# Shaping a minibinder for a Rieske domain protein

The target is a Rieske domain-containing protein from Gemmatimonadota: MSFEKTIGIDELEDRTPRAVVLADGTPVCLVRAGSTVYALLDRCSHAEFPMSEGDVVDDVVIECPLHGAQFDLRDGRALEPPADEPLVMCDVRIEQGTVYVRPPA

The starting binder is a 75-residue helical miniprotein: RTLHEVPKEAIIDVFDFLVGRLLPRALAGRLSEEDVEFAERYAVARLGVSREEARRYAERIRRMVERNARKILAR

The predicted pose of the binder on its target:
Amino acid sequence: MSFEKTIGIDELEDRTPRAVVLADGTPVCLVRAGSTVYALLDRCSHAEFPMSEGDVVDDVVIECPLHGAQFDLRDGRALEPPADEPLVMCDVRIEQGTVYVRPPA
Amino acid sequence: RTLHEVPKEAIIDVFDFLVGRLLPRALAGRLSEEDVEFAERYAVARLGVSREEARRYAERIRRMVERNARKILAR
């Protein structure tokens, strides 16, 4: 998989999840934290619900609205029950203010 | 006992009940400390967690409900 252009970092409100859809239909959730952008497949590992509908809490923790599962944005690991499997994280590259995403194979 | 020791199905059931009860109150502008105290007692009763853990969980539910209510009301 190659990096795909999505949106500008200035289109992301800090710590507010944003859904984008890649050319092949893959839903991705973007989260800006300062100059860092995290990207993950836009579904909760606990239930197939879009993580972009959730909230960022406690700096870099993302919370699923369905059952309050919490995950660490830095590596996707499960933090609070009922979360038990990690999120699927994507690679991110920022070039000239534009966010590029590469989902895992 | 902590939430990590509780079966996730029980947590899911309690979560659904508490959100279903508290969200309408938040939408009506009537969510209060009494609601948080109810959620705490309910979590102790249904999940068997410590009072301290139940309070932390109830506060998490309250914050989530408040955020969701704001999103709904923002239209």
């Amino acid at each position: 998989m190659s990096f795909e252009k999505t949106i500008g970092i200035d289109e992301l409100e800090d710590r507010t999840p944003r859904a984008v859809v890649l050319a092949d239909g893959t839903p991705v959730c973007l989260v800006r934290a300062g100059s860092t952008v995290y990207a993950l497949l836009d579904r909760c590992s606990h239930a197939e619900f879009p993580m972009s509908e959730g909230d960022v809490v406690d700096d870099v923790v993302i919370e699923c609205p369905l059952h309050g599962a919490q995950f660490d944005l830095r590596d996707g690991r499960a933090l609070e029950p009922p979360a038990d499997e990690p999120l699927v994280m994507c690679d991110v590259r920022i070039e000239q203010g534009t966010v590029y995403v590469r989902p895992p194979a | 006992r902590t939430l990590h020791e509780v079966p996730k199905e029980a947590i899911i059931d309690v979560f659904d009940f508490l959100v279903g009860r508290l969200l309408p109150r938040a939408l009506a502008g009537r969510l209060s400390e009494e609601d948080v105290e109810f959620a705490e007692r309910y979590a102790v009763a249904r999940l068997g967690v410590s009072r301290e853990e139940a309070r932390r969980y109830a506060e998490r539910i309250r914050r989530m409900v408040e955020r969701n209510a704001r999103k709904i009301l923002a239209r």

The site combines an acidic stretch of the target (E53, D55 and D58, around V57), a segment from E63 to Q70 that includes P65, H67 and G68, and a proline-rich loop from L79 to D84.

Nothing here is measured in a lab: the structures are computed, and each effect is called from a model's assessment of the interface. A script picks the mutations, and each mutant is compared with the baseline, the best design up to that point. The starting binder has no reliable predicted pose.

## 1. Are I11V and N68F positive, negative or null for affinity?

Null, the prediction says. In the mutant, V11 on the binder's first helix rests on target P81, and F68 on its third helix meets target P65. Both are reasonable nonpolar pairings, but they bring no clear advantage, so the starting design stays.

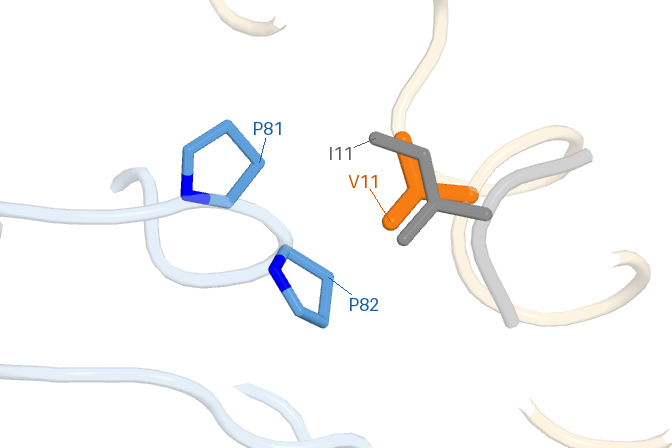
I11V near target P81 and P82, with the old side chain in gray, the new one in orange and target residues in blue. Only one of the repeated predictions is pictured each time, with dashes for its possible hydrogen bonds; the text goes by what most predictions agree on, which may be fewer bonds.

## 2. Would you expect L3N and K71E to loosen the binder's hold?

Yes, the predicted hold loosens. The mutations make a leucine in the binder's opening loop polar and reverse a charge on the third helix. An added glutamate could be unwelcome at an acidic site, but neither design docks convincingly, so no contacts can confirm that. Both mutations are dropped.

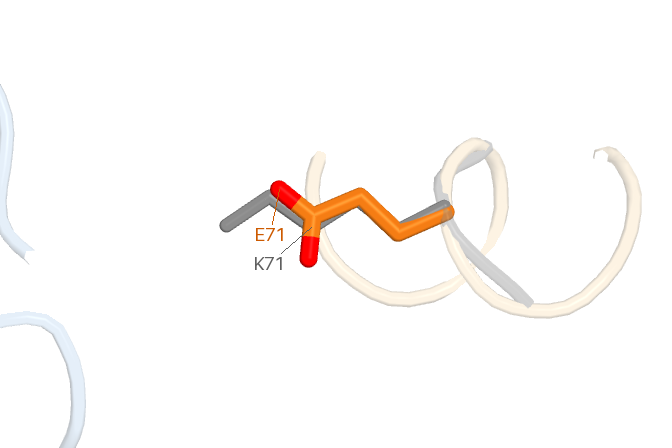
K71E, with the old binder laid onto the new pose and no target residue close enough to draw.

## 3. How does M64F change binding?

It boosts predicted binding. Where the methionine version has no settled pose, F64 on the third helix lies against target E63, P65 and G68. A flat, rigid ring plausibly suits the shallow surface made by a proline and a glycine, which has no side chain to get in the way. This mutant becomes the baseline.

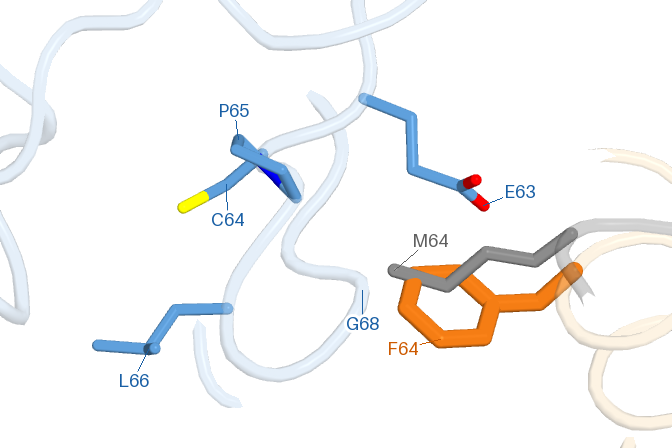
M64F beside target E63, P65 and G68.

## 4. Is the R60Q mutant a better binder than the baseline?

No, it is predicted to bind worse. R60, on the third helix, lies along target E80, forms a salt bridge with it and hydrogen-bonds to the backbone of target P81. With glutamine, the pose becomes uncertain. Glutamine can still donate hydrogen bonds, so the likely missing ingredients are arginine's charge and reach. R60 stays.

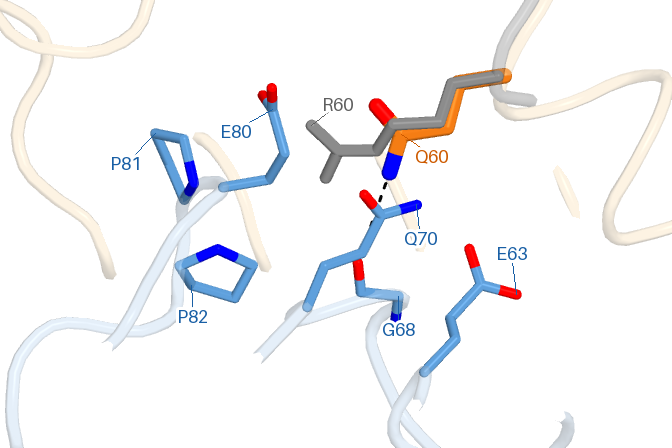
R60Q with target E80, P81 and their neighbors.

## 5. Gain, loss or no change from I11V and N68R?

A predicted gain. V11 touches target P81 just as isoleucine does. N68 has no stable partner, whereas the longer R68 donates a hydrogen bond to the backbone of target P65. That bond is an attractive explanation, though neither mutation is tested alone. Both join the baseline.

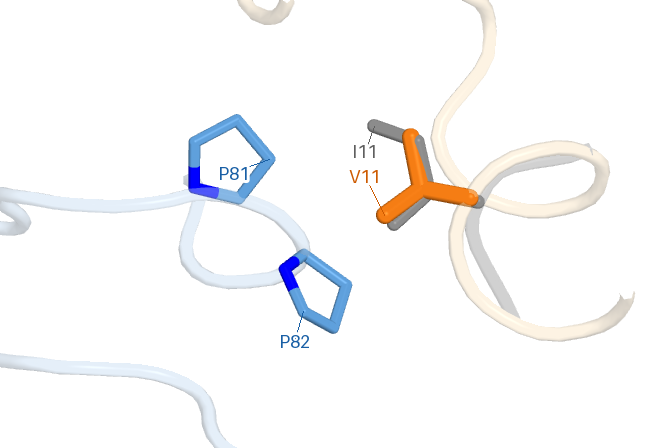
I11V next to target P81 and P82.

## 6. How would you rate K8N, I12V and L18I for affinity?

Positive, by the model's estimate. All three lie on the first helix. K8 gives up a salt bridge with target D84, but N8 hydrogen-bonds to that residue and to the backbone of target P82, while still nestling against the proline. A short amide may fit this loop more neatly than a flexible lysine.

V12 preserves isoleucine's contacts with target H67 and P82, and position 18 stays off the interface. The three are kept and share the credit.

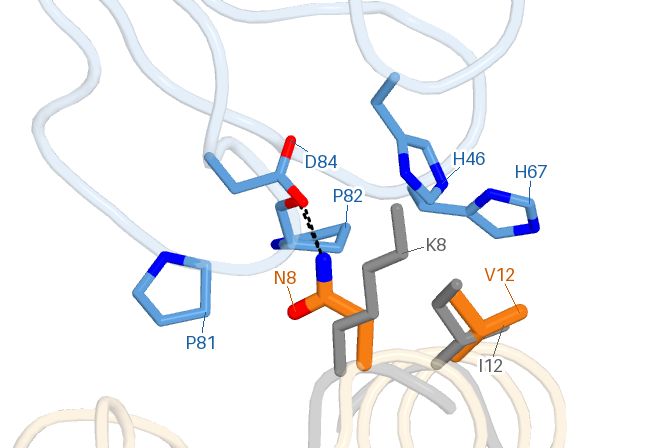
K8N and I12V near target H67, P82 and D84.

## 7. Should R60M and R67N loosen the hold?

Yes, and sharply in the prediction. In the baseline, R60 pairs with target E80 and bonds to the backbone at target G68 and P81. Further along the third helix, R67 lies over target D55 and V57 and forms salt bridges with target D55 and E63.

Both replacements are neutral, and the model can no longer place the binder reliably. The result fits R60Q, but R67N's share is unknown. Neither is kept.

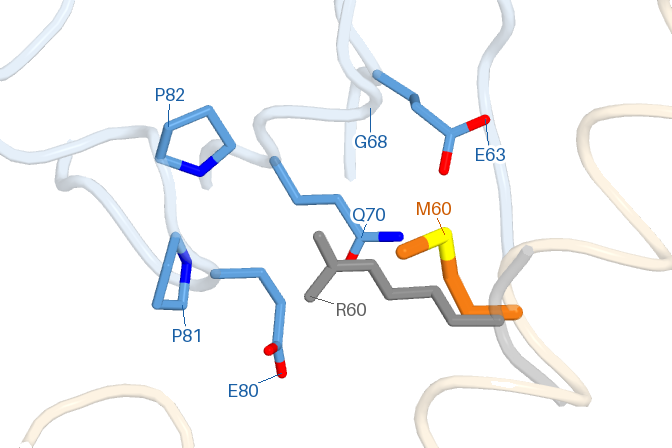
R60M among target G68, E80 and P81.

## 8. What do R56W and F64K do to binding?

They erode predicted binding severely. R56, on the third helix, has its own salt bridge to target E80, which tryptophan cannot make. Lysine at 64 might seem a match for target E63, but it removes the ring covering target P65 and G68. No dependable pose remains, either change could be responsible, and the baseline stands.

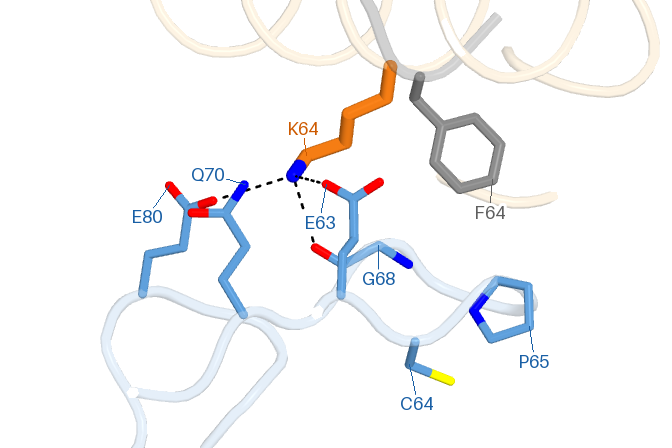
F64K facing target E63, P65 and G68.

## 9. Does L3M make a better binder?

No, the model rates it worse. L3 sits against target P81, while methionine only grazes it. Both side chains are hydrophobic, so shape is the likelier issue: branched leucine seems to meet the proline ring better than a slim, flexible chain does. L3 stays.

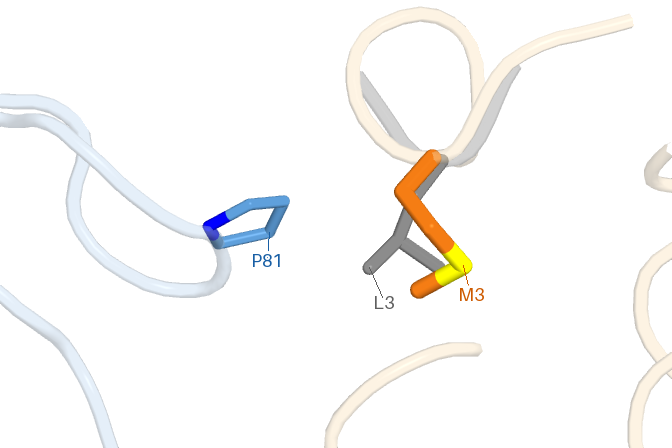
L3M beside target P81.

## 10. Do F17T, A43S and R75Q bring a gain, a loss or no change?

A computed gain. The mutations fall on the first helix, the second helix and the C-terminal end, and none of these positions engages the target steadily, before or after. Elsewhere, N8 even loses its hydrogen bond to target D84. The contacts don't explain the improvement, but all three mutations carry forward.

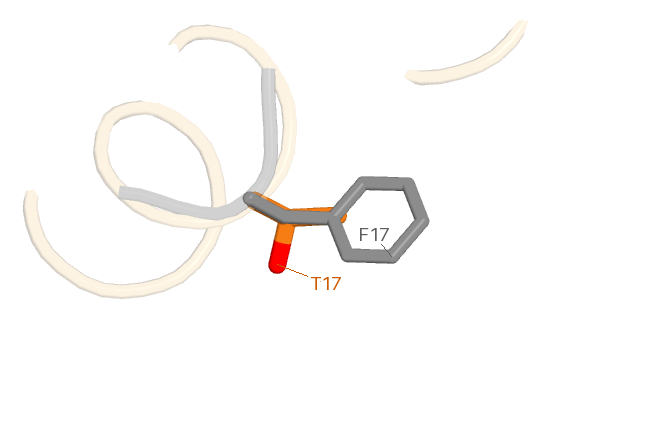
F17T, with no target residue near enough to draw.

## 11. Positive, negative or null for H4F, F15W and R68K?

Strongly negative, as modelled, although several contacts look richer. In the opening loop, F4 spreads over target L79, E80 and P81, where histidine touches just P81. On the first helix, W15 keeps phenylalanine's contacts with target H67 and G68 and adds a hydrogen bond to the backbone of target L66. N8 also regains target D84.

However, K68 loses arginine's bond to target P65 and hardly reaches it, and F64 slips off target G68. The bulkier rings may shift the third helix, or lysine may be a poor substitute. The set is discarded.

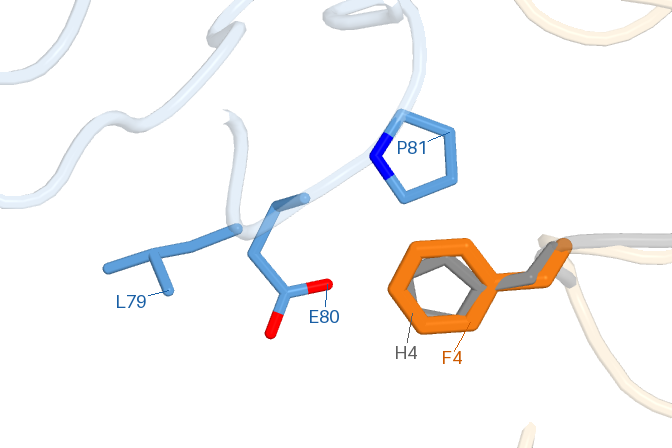
H4F against target L79, E80 and P81.

## 12. Would you expect D13E and R67L to weaken the grip?

No, the predicted grip tightens. Position 13, on the first helix, has no lasting target contact in either form. L67 gives up arginine's salt bridges to target D55 and E63 and its contact with target V57, and simply rests on D55.

Meanwhile, the binder's R63 takes over target V57 and forms a salt bridge with target D58. A smaller residue at 67 may make room for this arginine one helical turn away, though D13E could also contribute. Both enter the baseline.

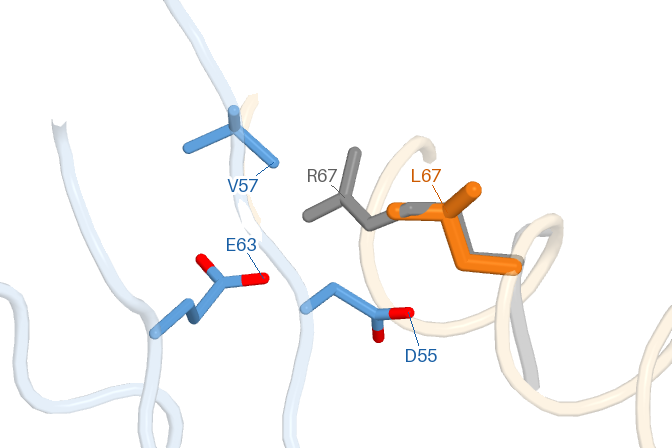
R67L near target D55, V57 and E63.

## 13. How do L3D, F15L and F64L affect binding?

They cut predicted binding drastically and leave the pose unresolved. Aspartate puts a charge where L3 meets target P81. The leucines replace the rings of F15, on target H67 and G68, and F64, on target E63, P65 and G68. Leucine may be unable to cover these flat patches, but the three effects can't be separated. All are dropped.

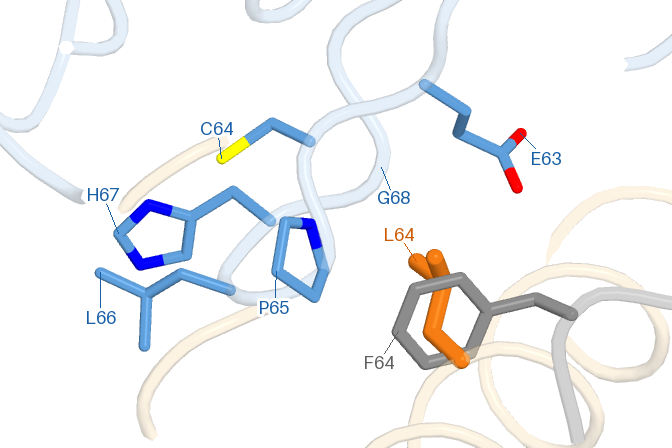
F64L beside target E63, P65 and G68.

## 14. Does a mutant with R60F and R63Y beat the baseline?

No, it is expected to bind far worse, with no trustworthy pose. Aromatic rings offer packing surface, but cannot reproduce the salt bridges from R60 to target E80 and from R63 to target D58. Phenylalanine also has no side-chain donor for R60's backbone bonds. Both arginines stay.

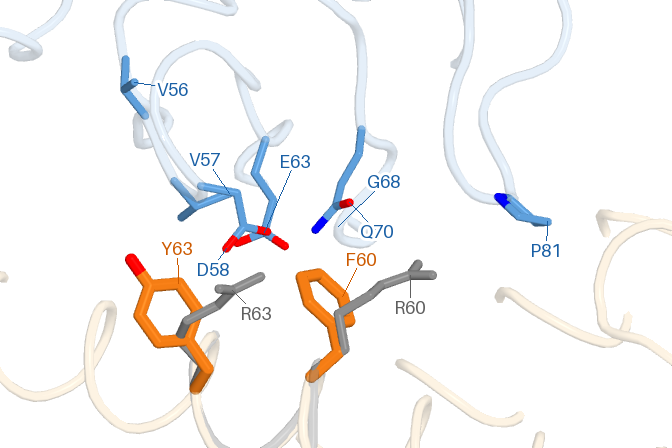
R60F and R63Y laid onto the earlier design's pose, near target V57, D58, G68 and P81.

## 15. Gain, loss or no change from H4I and R68M?

A large predicted loss. In this baseline, H4 hydrogen-bonds to the backbone of target L79 as well as touching target P81, and isoleucine keeps only the P81 contact. M68 forfeits arginine's bond to target P65 and merely brushes it. The binder's K71 also loses a bond to the backbone of target G54.

Nonpolar side chains cannot satisfy these backbone groups, which probably accounts for the drop. The baseline is unchanged.

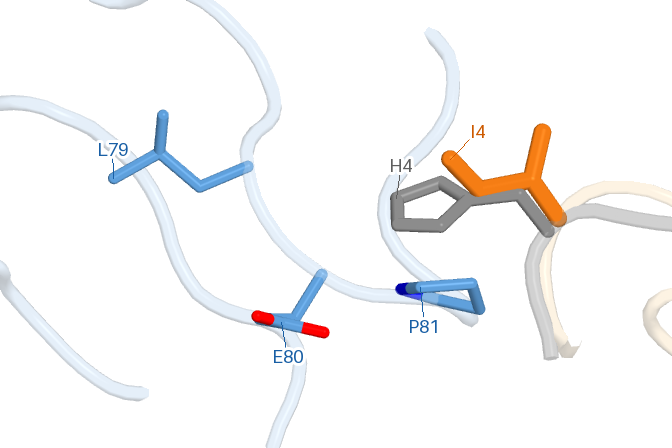
H4I alongside target L79, E80 and P81.

## 16. Where do L3E and F15Y land for affinity: positive, negative or null?

Very negative, in the prediction, and the binder no longer docks with any certainty. Glutamate brings a charge to L3's nonpolar contact with target P81, close to the acidic target E80. Tyrosine adds just a hydroxyl to F15, but there may be little room for it by target H67 and G68. Either could be the cause, and neither is kept.

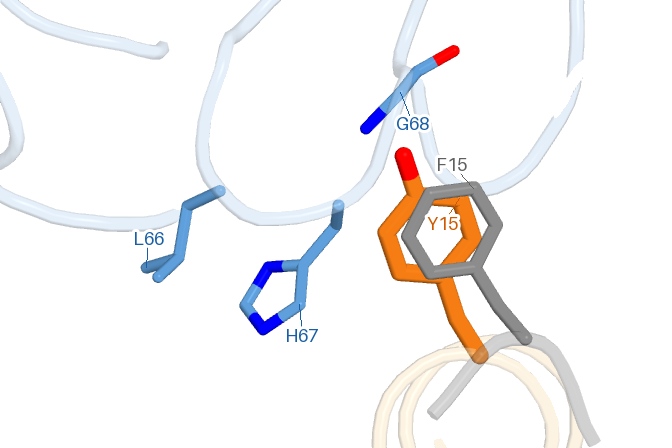
F15Y near target L66, H67 and G68.

## 17. Will V11I, F64P and R68F loosen the hold?

Yes, the modelled hold is much looser, and the pose is lost. V11I restores the original residue by target P81, and R68F removes the hydrogen bond to target P65. F64P is the likeliest culprit, since proline both takes away the ring on target E63, P65 and G68 and tends to disrupt a helix. That remains an inference, and all three are set aside.

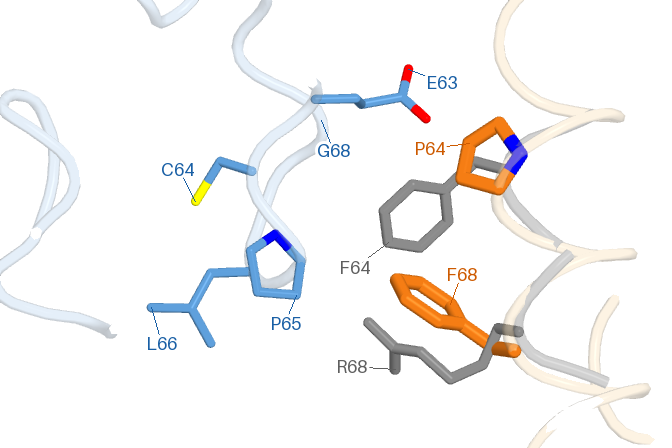
F64P and R68F laid onto the earlier design's pose, by target E63, P65 and G68.

## 18. How do R63I and F64H change binding?

They greatly reduce predicted binding. I63 loses arginine's contact with target V57 and its salt bridge to target D58. H64 still touches target E63 and P65, and even hydrogen-bonds to E63, but no longer covers target G68. The binder's D16 also loses its hydrogen bond to target H67. The new bond apparently cannot repay these losses, so the baseline holds.

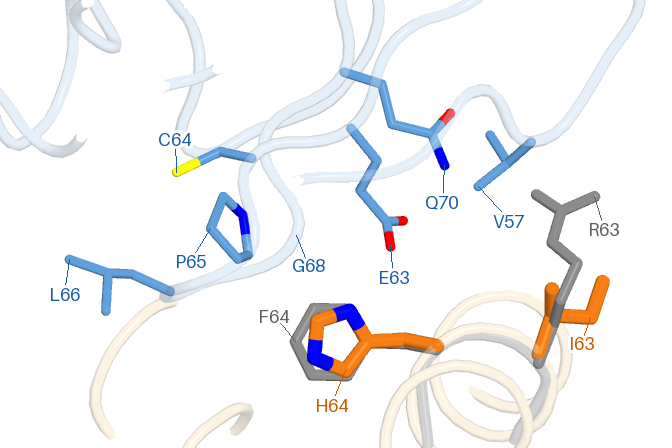
R63I and F64H near target V57, E63, P65 and G68.

## What this target wants from a binder

The best design is mutant 12: RTLHEVPNEAVVEVFDTIVGRLLPRALAGRLSEEDVEFAERYSVARLGVSREEARRYAERIRRFVELRARKILAQ

It carries K8N, I11V, I12V, D13E, F17T, L18I, A43S, M64F, R67L, N68R and R75Q. Its predicted binding is far better than the starting design's, and the model is confident in its interface.

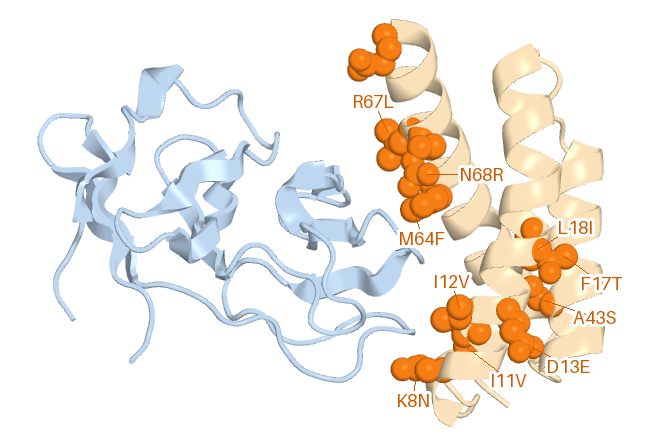
The final complex, with the target in pale blue, the binder in pale orange and side chains that differ from the start as orange spheres.

The predictions favor a nonpolar core on the target's prolines and its H67–G68 patch. L3 and V11 meet target P81, V12 meets target H67 and P82, F15 covers target H67 and G68, and F64 spans target E63, P65 and G68. Single mutations support leucine at 3 and phenylalanine at 64, while the case for the others rests on combined changes.

Around that core, they favor positive side chains on the third helix: R60 for target E80, R63 for target D58 and K71 for target D55. Position 67 can do without a charge, and is leucine in the best design. Hydrogen-bond donors also reach the target's backbone, with H4 at L79, N8 at P82, R60 at G68 and P81, R68 at P65, and K71 at E53 and G54. The binder's N8 and D16 add bonds to target D84 and H67, respectively.

The predictions argue against removing the arginine at 60. With less certainty, they also disfavor polar or acidic residues at 3 and replacements for H4, F15, R63, F64 or R68. Extra contacts alone are a poor guide, since several mutants add some and still lose predicted affinity.